# Mutants of a minibinder against mycothiol acetyltransferase

The starting design is an 86-residue minibinder that wraps around the N-acetyltransferase domain of mycothiol acetyltransferase from *Actinosynnema mirum*. All structures and binding effects are computed, not measured.

Target sequence: VALRSFEPGRDEDAVVRVNARAFSWHPEQGAMTADDVRLKEAEDWFDADGFLLAVDGADRLLGFHWTKRHDESMGEVYVVGVDPDAQGGGLGKALTLAGLVHLKSTGLRDVHLYVESDNSPAVRVYTRLGFSRWKADVQYAL

Starting design: QIIEFPEESESELSEEERERIRDVLDDEDSEEDDGAMQNNDGFAAELAEAAGLGGRRRRPRPRLVLLLTFARAIAEAARRQLQRLQ

Predicted starting complex, target first:
Amino acid sequence: VALRSFEPGRDEDAVVRVNARAFSWHPEQGAMTADDVRLKEAEDWFDADGFLLAVDGADRLLGFHWTKRHDESMGEVYVVGVDPDAQGGGLGKALTLAGLVHLKSTGLRDVHLYVESDNSPAVRVYTRLGFSRWKADVQYAL
Amino acid sequence: QIIEFPEESESELSEEERERIRDVLDDEDSEEDDGAMQNNDGFAAELAEAAGLGGRRRRPRPRLVLLLTFARAIAEAARRQLQRLQ
């Protein structure tokens, strides 16, 4: 397994495919299209170096971590997806840590992320990585 | 291009930093399910907003915002975790 950066114009379809597989249970995220990705590529925070791809020896995408920068001090673990066939080996943790390293390298001091409040497994995993509760929020579902 | 993480000298890490690395890496014998590491809730909210749902309320999904303040040891934790996948 190797990490490389997302290439605009090249990697959209692979990311969309892994995302659809990884989030097949989620009505909004699982429906992400290549056009949704391209719209974000045009935003001023977009940083291809902070969009990390985990690939095998044939350059097949196994998972990804898309980071987001909000300002000079705050970043976000924006999307982390792991192909179901690549789950179970610690790839999600590796991708998460690699994106955090990227965000730190750009001068950010803090990173946040969102989890549904009843997703206890995710809360536990991120707490072990050093995240702590900061505030509560509400997302409106389709 | 392949991304590599430089190795940090263990003699330069404080005991607190070493303990943080151990905590991050220590659950390998059971799994920290890669599915549990998946995250999308910020992006999903933006997708719903882009679809015009802001003026039409659906059921709310309460969520937590988790915060990490960076520490020096994160790069070494990343390096060690990535090595486990090799």

The binder's second helix and the following loop lie along the target's glycine-rich loop (G88–G92) and the strand bearing target V80. Its third helix reaches target K40, K68 and Y78. An extended segment then forms backbone hydrogen bonds with the target around V111–V115 and S132–D137, while the binder's N-terminus and last helix cover target L3, L97 and V101. Each mutant is built on the best design so far, called the template.

## 1. Q81N

In comparison to the template, the binder carrying Q81N shows a predicted loss of affinity. In the last helix, Q81 hydrogen-bonds to the backbone of target G90 and rests against K93, A94 and L97. The shorter asparagine may not reach, but the mutant cannot be placed reliably, so its contacts are unknown.

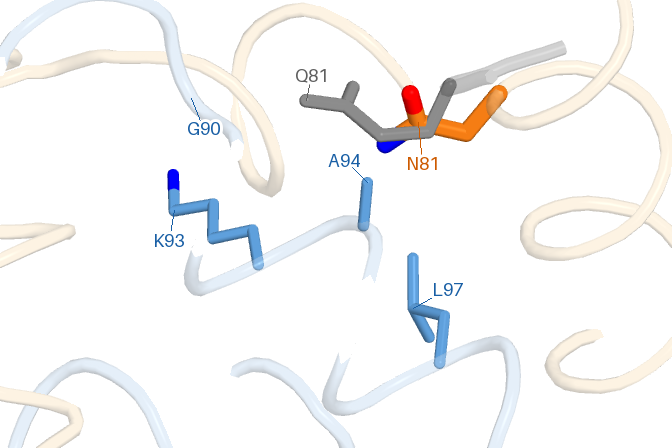
Q81N, with the old side chain in gray, the new one in orange, and target G90, K93, A94 and L97 in blue. Each close-up shows one of several predicted models, with close polar atoms joined by dashes; only those that persist from model to model count as bonds in the text.

## 2. G35A

Predicted affinity improves with G35A, and this mutant becomes the template. Either residue only grazes target Q87, but binder D29 gains a salt bridge to target K93 and contacts with G89 and G90. Alanine may help indirectly by steadying the second helix.

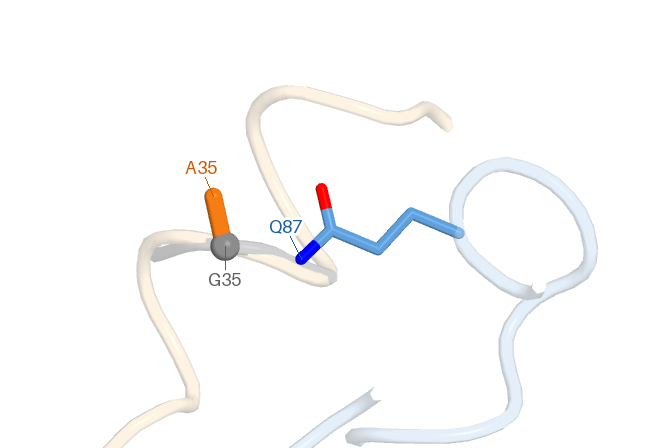
G35A beside target Q87.

## 3. L67F

Against the template, L67F is predicted to be about equivalent. This strand residue trades target M74 for H112 and R133, keeping its W134 contact and backbone bond to S132. The exchange appears even, and L67 stays.

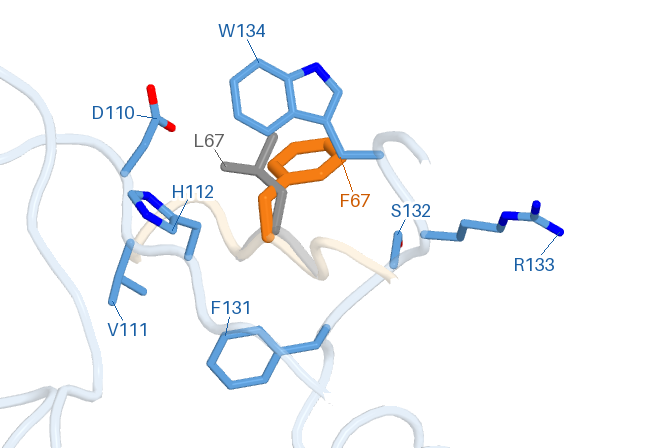
L67F with target H112, S132, R133 and W134.

## 4. D33Q+R58P+L64V+L68Y

D33Q+R58P+L64V+L68Y produces roughly the same modelled binding as the template and is not carried forward. Binder position 33 loses its salt bridge to target R128, and position 58 exchanges hydrogen bonds to target A141 and L142 for contact with Y140. Binder V64 and Y68 keep most of the leucines' contacts. Individual effects could be small or could cancel.

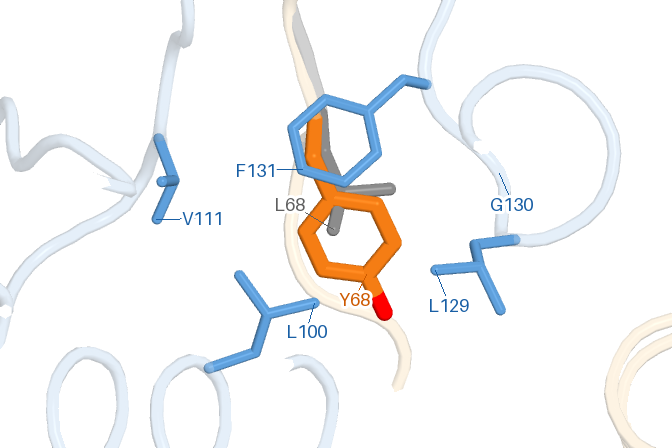
L68Y among target L100, V111, G130 and F131.

## 5. F70Y

The binder carrying F70Y shows essentially no change in predicted affinity, and the template stands. The ring of this loop residue remains among target L100, L103, K104 and V111. New hydrogen bonds to the target backbone at L100 and K104 perhaps only repay the cost of taking the hydroxyl out of water.

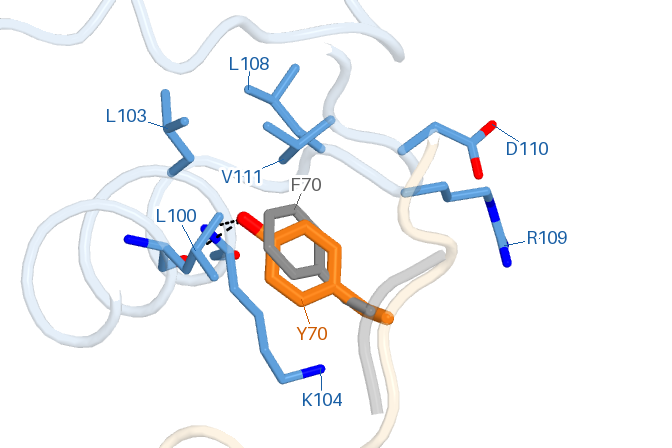
F70Y with target L100, L103, K104 and V111.

## 6. R20Y+D23R+N39I+P62A

Predicted affinity improves greatly with R20Y+D23R+N39I+P62A, which becomes the template. In the first helix, two positions without lasting contacts now hydrogen-bond to the target backbone, Y20 at L129 and R23 at R128. Binder I39 keeps the backbone bond to target V80 and adds nonpolar packing against V77, V80 and Y126. Binder A62 pairs with target V115, where proline paired with S117. The pose also shifts, and no single mutation can be credited.

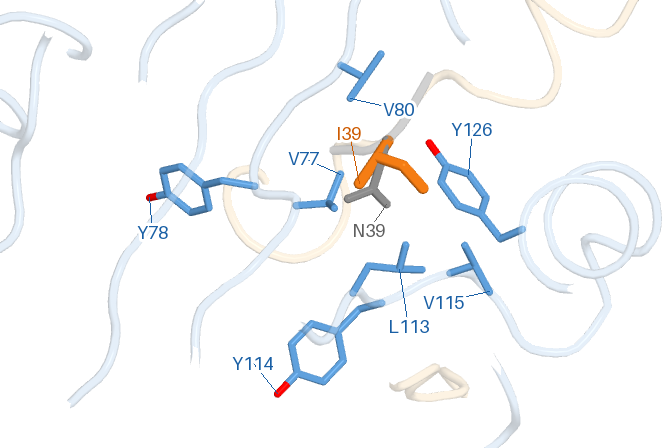
N39I among target V77, V80, L113 and Y126.

## 7. V65H

V65H and the template are computed to bind about equally, so valine stays. In the binder's strand, histidine gives up target H112 and hydrogen-bonds to D110. The W134 contact and backbone bond to S132 persist, and may matter more than side-chain polarity.

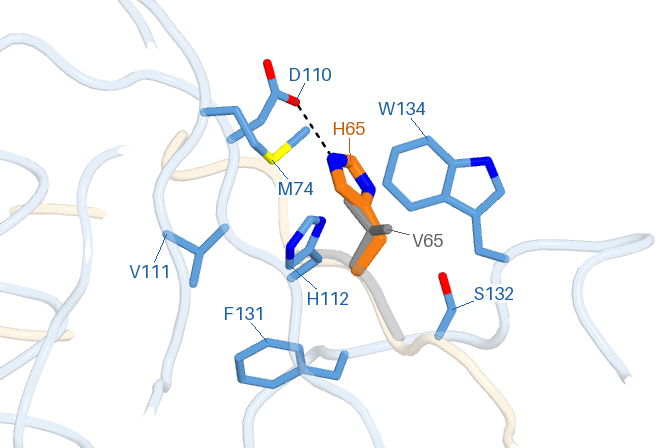
V65H with target D110, H112, S132 and W134.

## 8. L64P

L64P produces tighter predicted binding and joins the template. Just before the binder's strand, proline preserves the backbone bond to target L113 and contact with F131, while exchanging S132 and R133 for W134. Its ring may hold the backbone in a suitable shape, a restraint that neither leucine nor the earlier valine supplies.

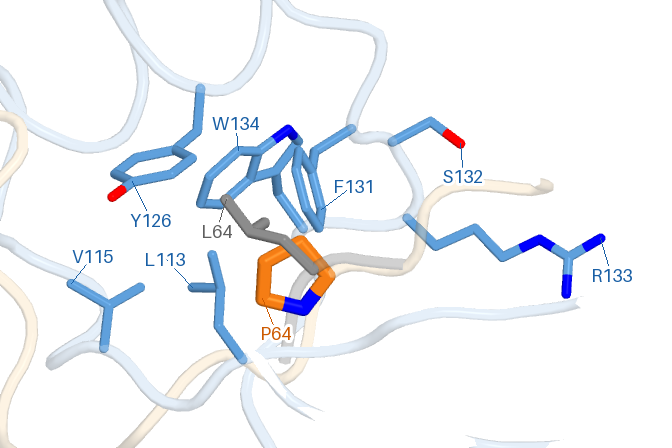
L64P beside target L113, F131 and W134.

## 9. E31Y+M37W+F43V+A44K

In comparison to the template, E31Y+M37W+F43V+A44K shows a large predicted loss of affinity. Binder position 31 lets go of target Q87 and G88, and the smaller V43 loses target K40, W66 and V79. Binder W37 adds target K93 and L129, while K44 settles against target E28 and A31. Lost packing may outweigh these additions, but the pose shifts and the effects cannot be separated.

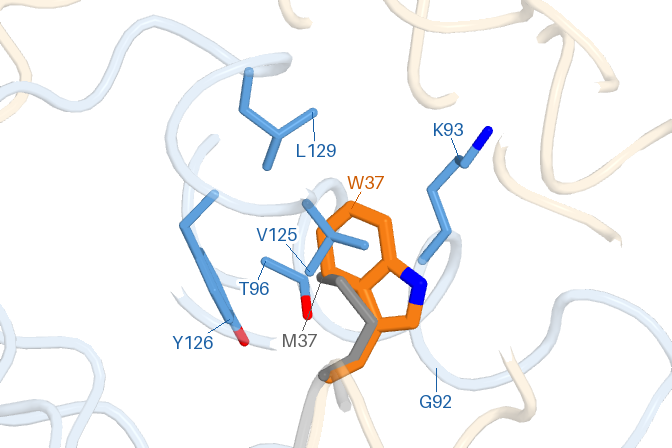
M37W with target K93, T96, V125, Y126 and L129.

## 10. I39A

Predicted affinity diminishes with I39A. Alanine retains the backbone bond and contact with target V80 but cannot reach V77, L113 or Y126. This suggests that the loop needs nonpolar bulk here, which the original asparagine also lacks.

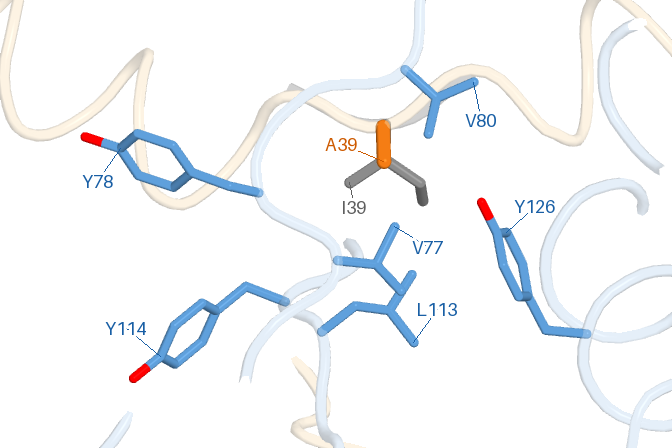
I39A among target V77, V80, L113 and Y126.

## 11. D34A

Against the template, D34A is predicted to be much weaker. From the second helix, D34 hydrogen-bonds to the target backbone from G88 through G92, whereas alanine merely contacts Q87. Glycine-rich loops often cradle anions with their backbone amides, so losing the carboxylate is the likely cause.

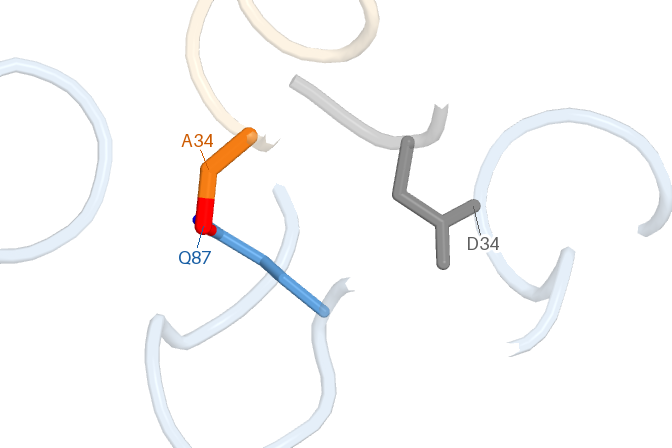
D34A beside target Q87, with the old binder laid onto the new pose.

## 12. A62L

A62L produces far looser modelled binding than the template. Alanine in this binder loop pairs with the backbone of target V115 and touches W134. Leucine loses both, and binder P60 loses its hydrogen bonds to target S117. The site may accommodate only compact residues such as alanine or proline.

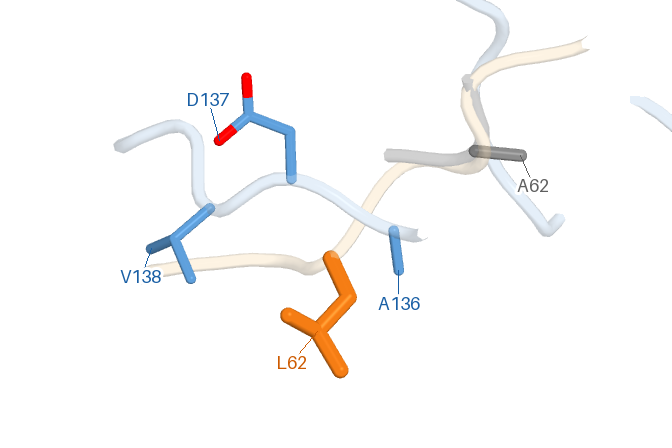
A62L near target A136, D137 and V138, with the old binder superposed on the new pose.

## 13. E31H

The binder carrying E31H shows a large drop in predicted affinity. In the second helix, glutamate lies against target Q87 and G88, while histidine instead forms a backbone bond to G90. Binder D27 also loses its salt bridge to target R128. Like the earlier tyrosine, a neutral ring may disturb how this acidic stretch sits.

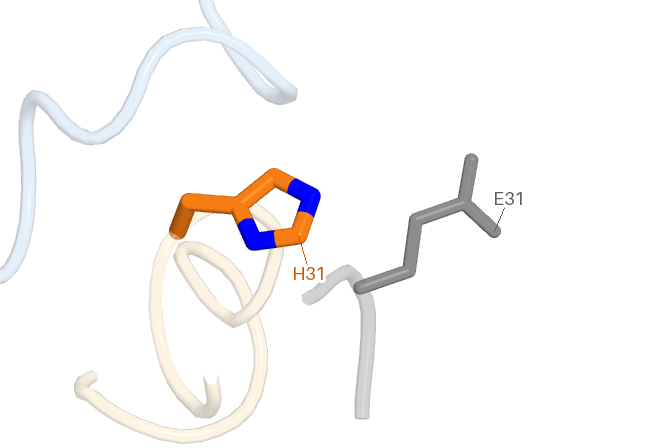
E31H, with the old binder laid onto the new pose and no target residue close enough to draw.

## 14. Q38W

Predicted affinity falls sharply with Q38W. Glutamine in this loop bridges the backbones of target A22 and V82 through hydrogen bonds. Tryptophan makes neither bond and moves to target G92, K93, T96 and V125, largely the surface that binder M37 occupies in the template. It is probably too bulky for the original site.

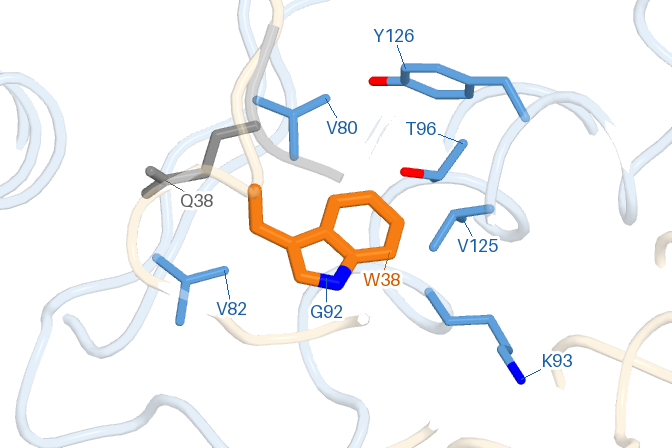
Q38W with target V82, G92, K93, T96 and V125.

## 15. L67H

Relative to the template, L67H is predicted to be weaker. Leucine now only brushes target R109 and D110, whereas histidine hydrogen-bonds to D110 and S132 and contacts W134. These local gains do not explain the result, although elsewhere binder R59 loses its salt bridge to target E116.

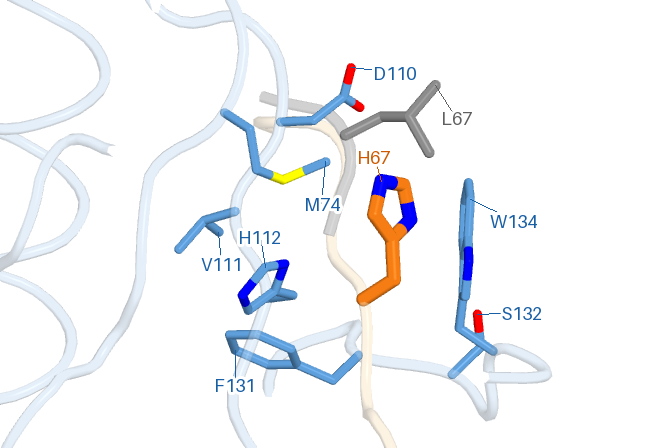
L67H near target D110, S132 and W134, with the old binder superposed on the new pose.

## 16. L66F

L66F produces looser predicted binding than the template. Leucine lies against target L100, G130 and F131 and pairs with the V111 backbone. Phenylalanine pairs with target L113 instead, and binder P64 gains a backbone bond to target V115. The larger ring appears to slide the strand into a less favorable register.

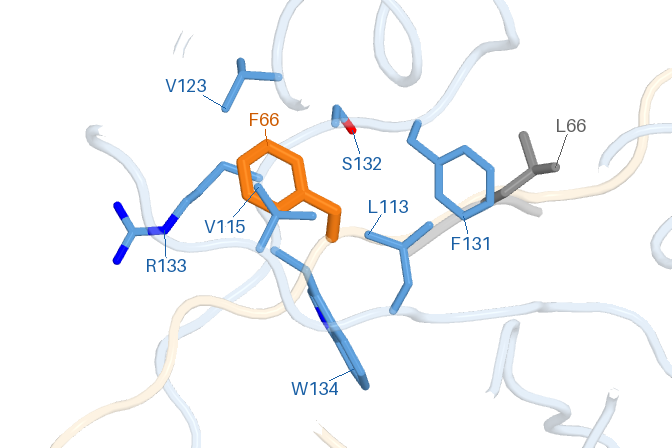
L66F near target L113, V115, V123 and F131, with the old binder laid onto the new pose.

## 17. Q86M

In comparison to the template, Q86M shows a large predicted loss of affinity. The binder's C-terminal glutamine hydrogen-bonds to the backbone of target V1, which methionine scarcely contacts. One terminal bond hardly explains so large an effect, and rearranged contacts around binder R59–P64 may contribute.

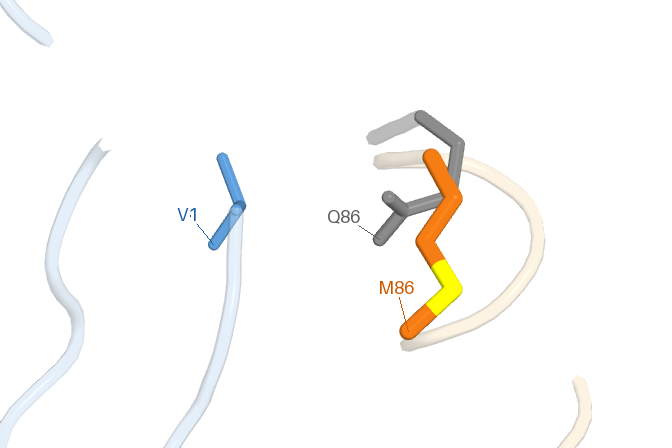
Q86M beside target V1.

## The best design and what the target favors

The best design is mutant 8, which carries R20Y+D23R+G35A+N39I+P62A+L64P. It is predicted to bind far more tightly than the starting design, and its interface is modelled with confidence.

Final design: QIIEFPEESESELSEEEREYIRRVLDDEDSEEDDAAMQINDGFAAELAEAAGLGGRRRRPRARPVLLLTFARAIAEAARRQLQRLQ

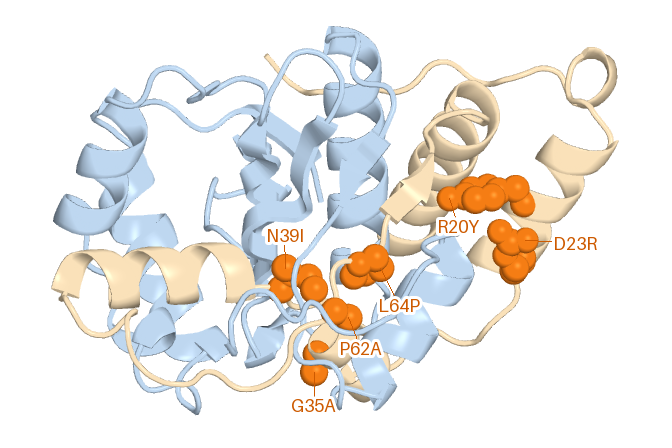
The final complex, with the target in pale blue, the binder in pale orange and side chains that differ from the start as orange spheres.

The predictions favor a binder that satisfies the target's backbone while filling the nonpolar surface beside it. That means a carboxylate at binder position 34 for the glycine-rich loop, glutamine at 38 for target A22 and V82, and an isoleucine-sized hydrophobe at 39. In the second helix, glutamate is preferred at 31 and alanine at 35, and near the C-terminus so are the hydrogen-bonding glutamines at 81 and 86. Binder M37 and F43 pack broadly, and Y20 and R23 add hydrogen bonds, though none is tested alone.

Along the extended segment, the predictions favor a compact residue at 62, proline at 64 and leucine at 66, while V65H and F70Y are tolerated without benefit in their templates. The changes to avoid are added bulk at 38, 62 or 66, truncation at 34, 39 or 81, histidine at 31 or 67, and methionine at 86.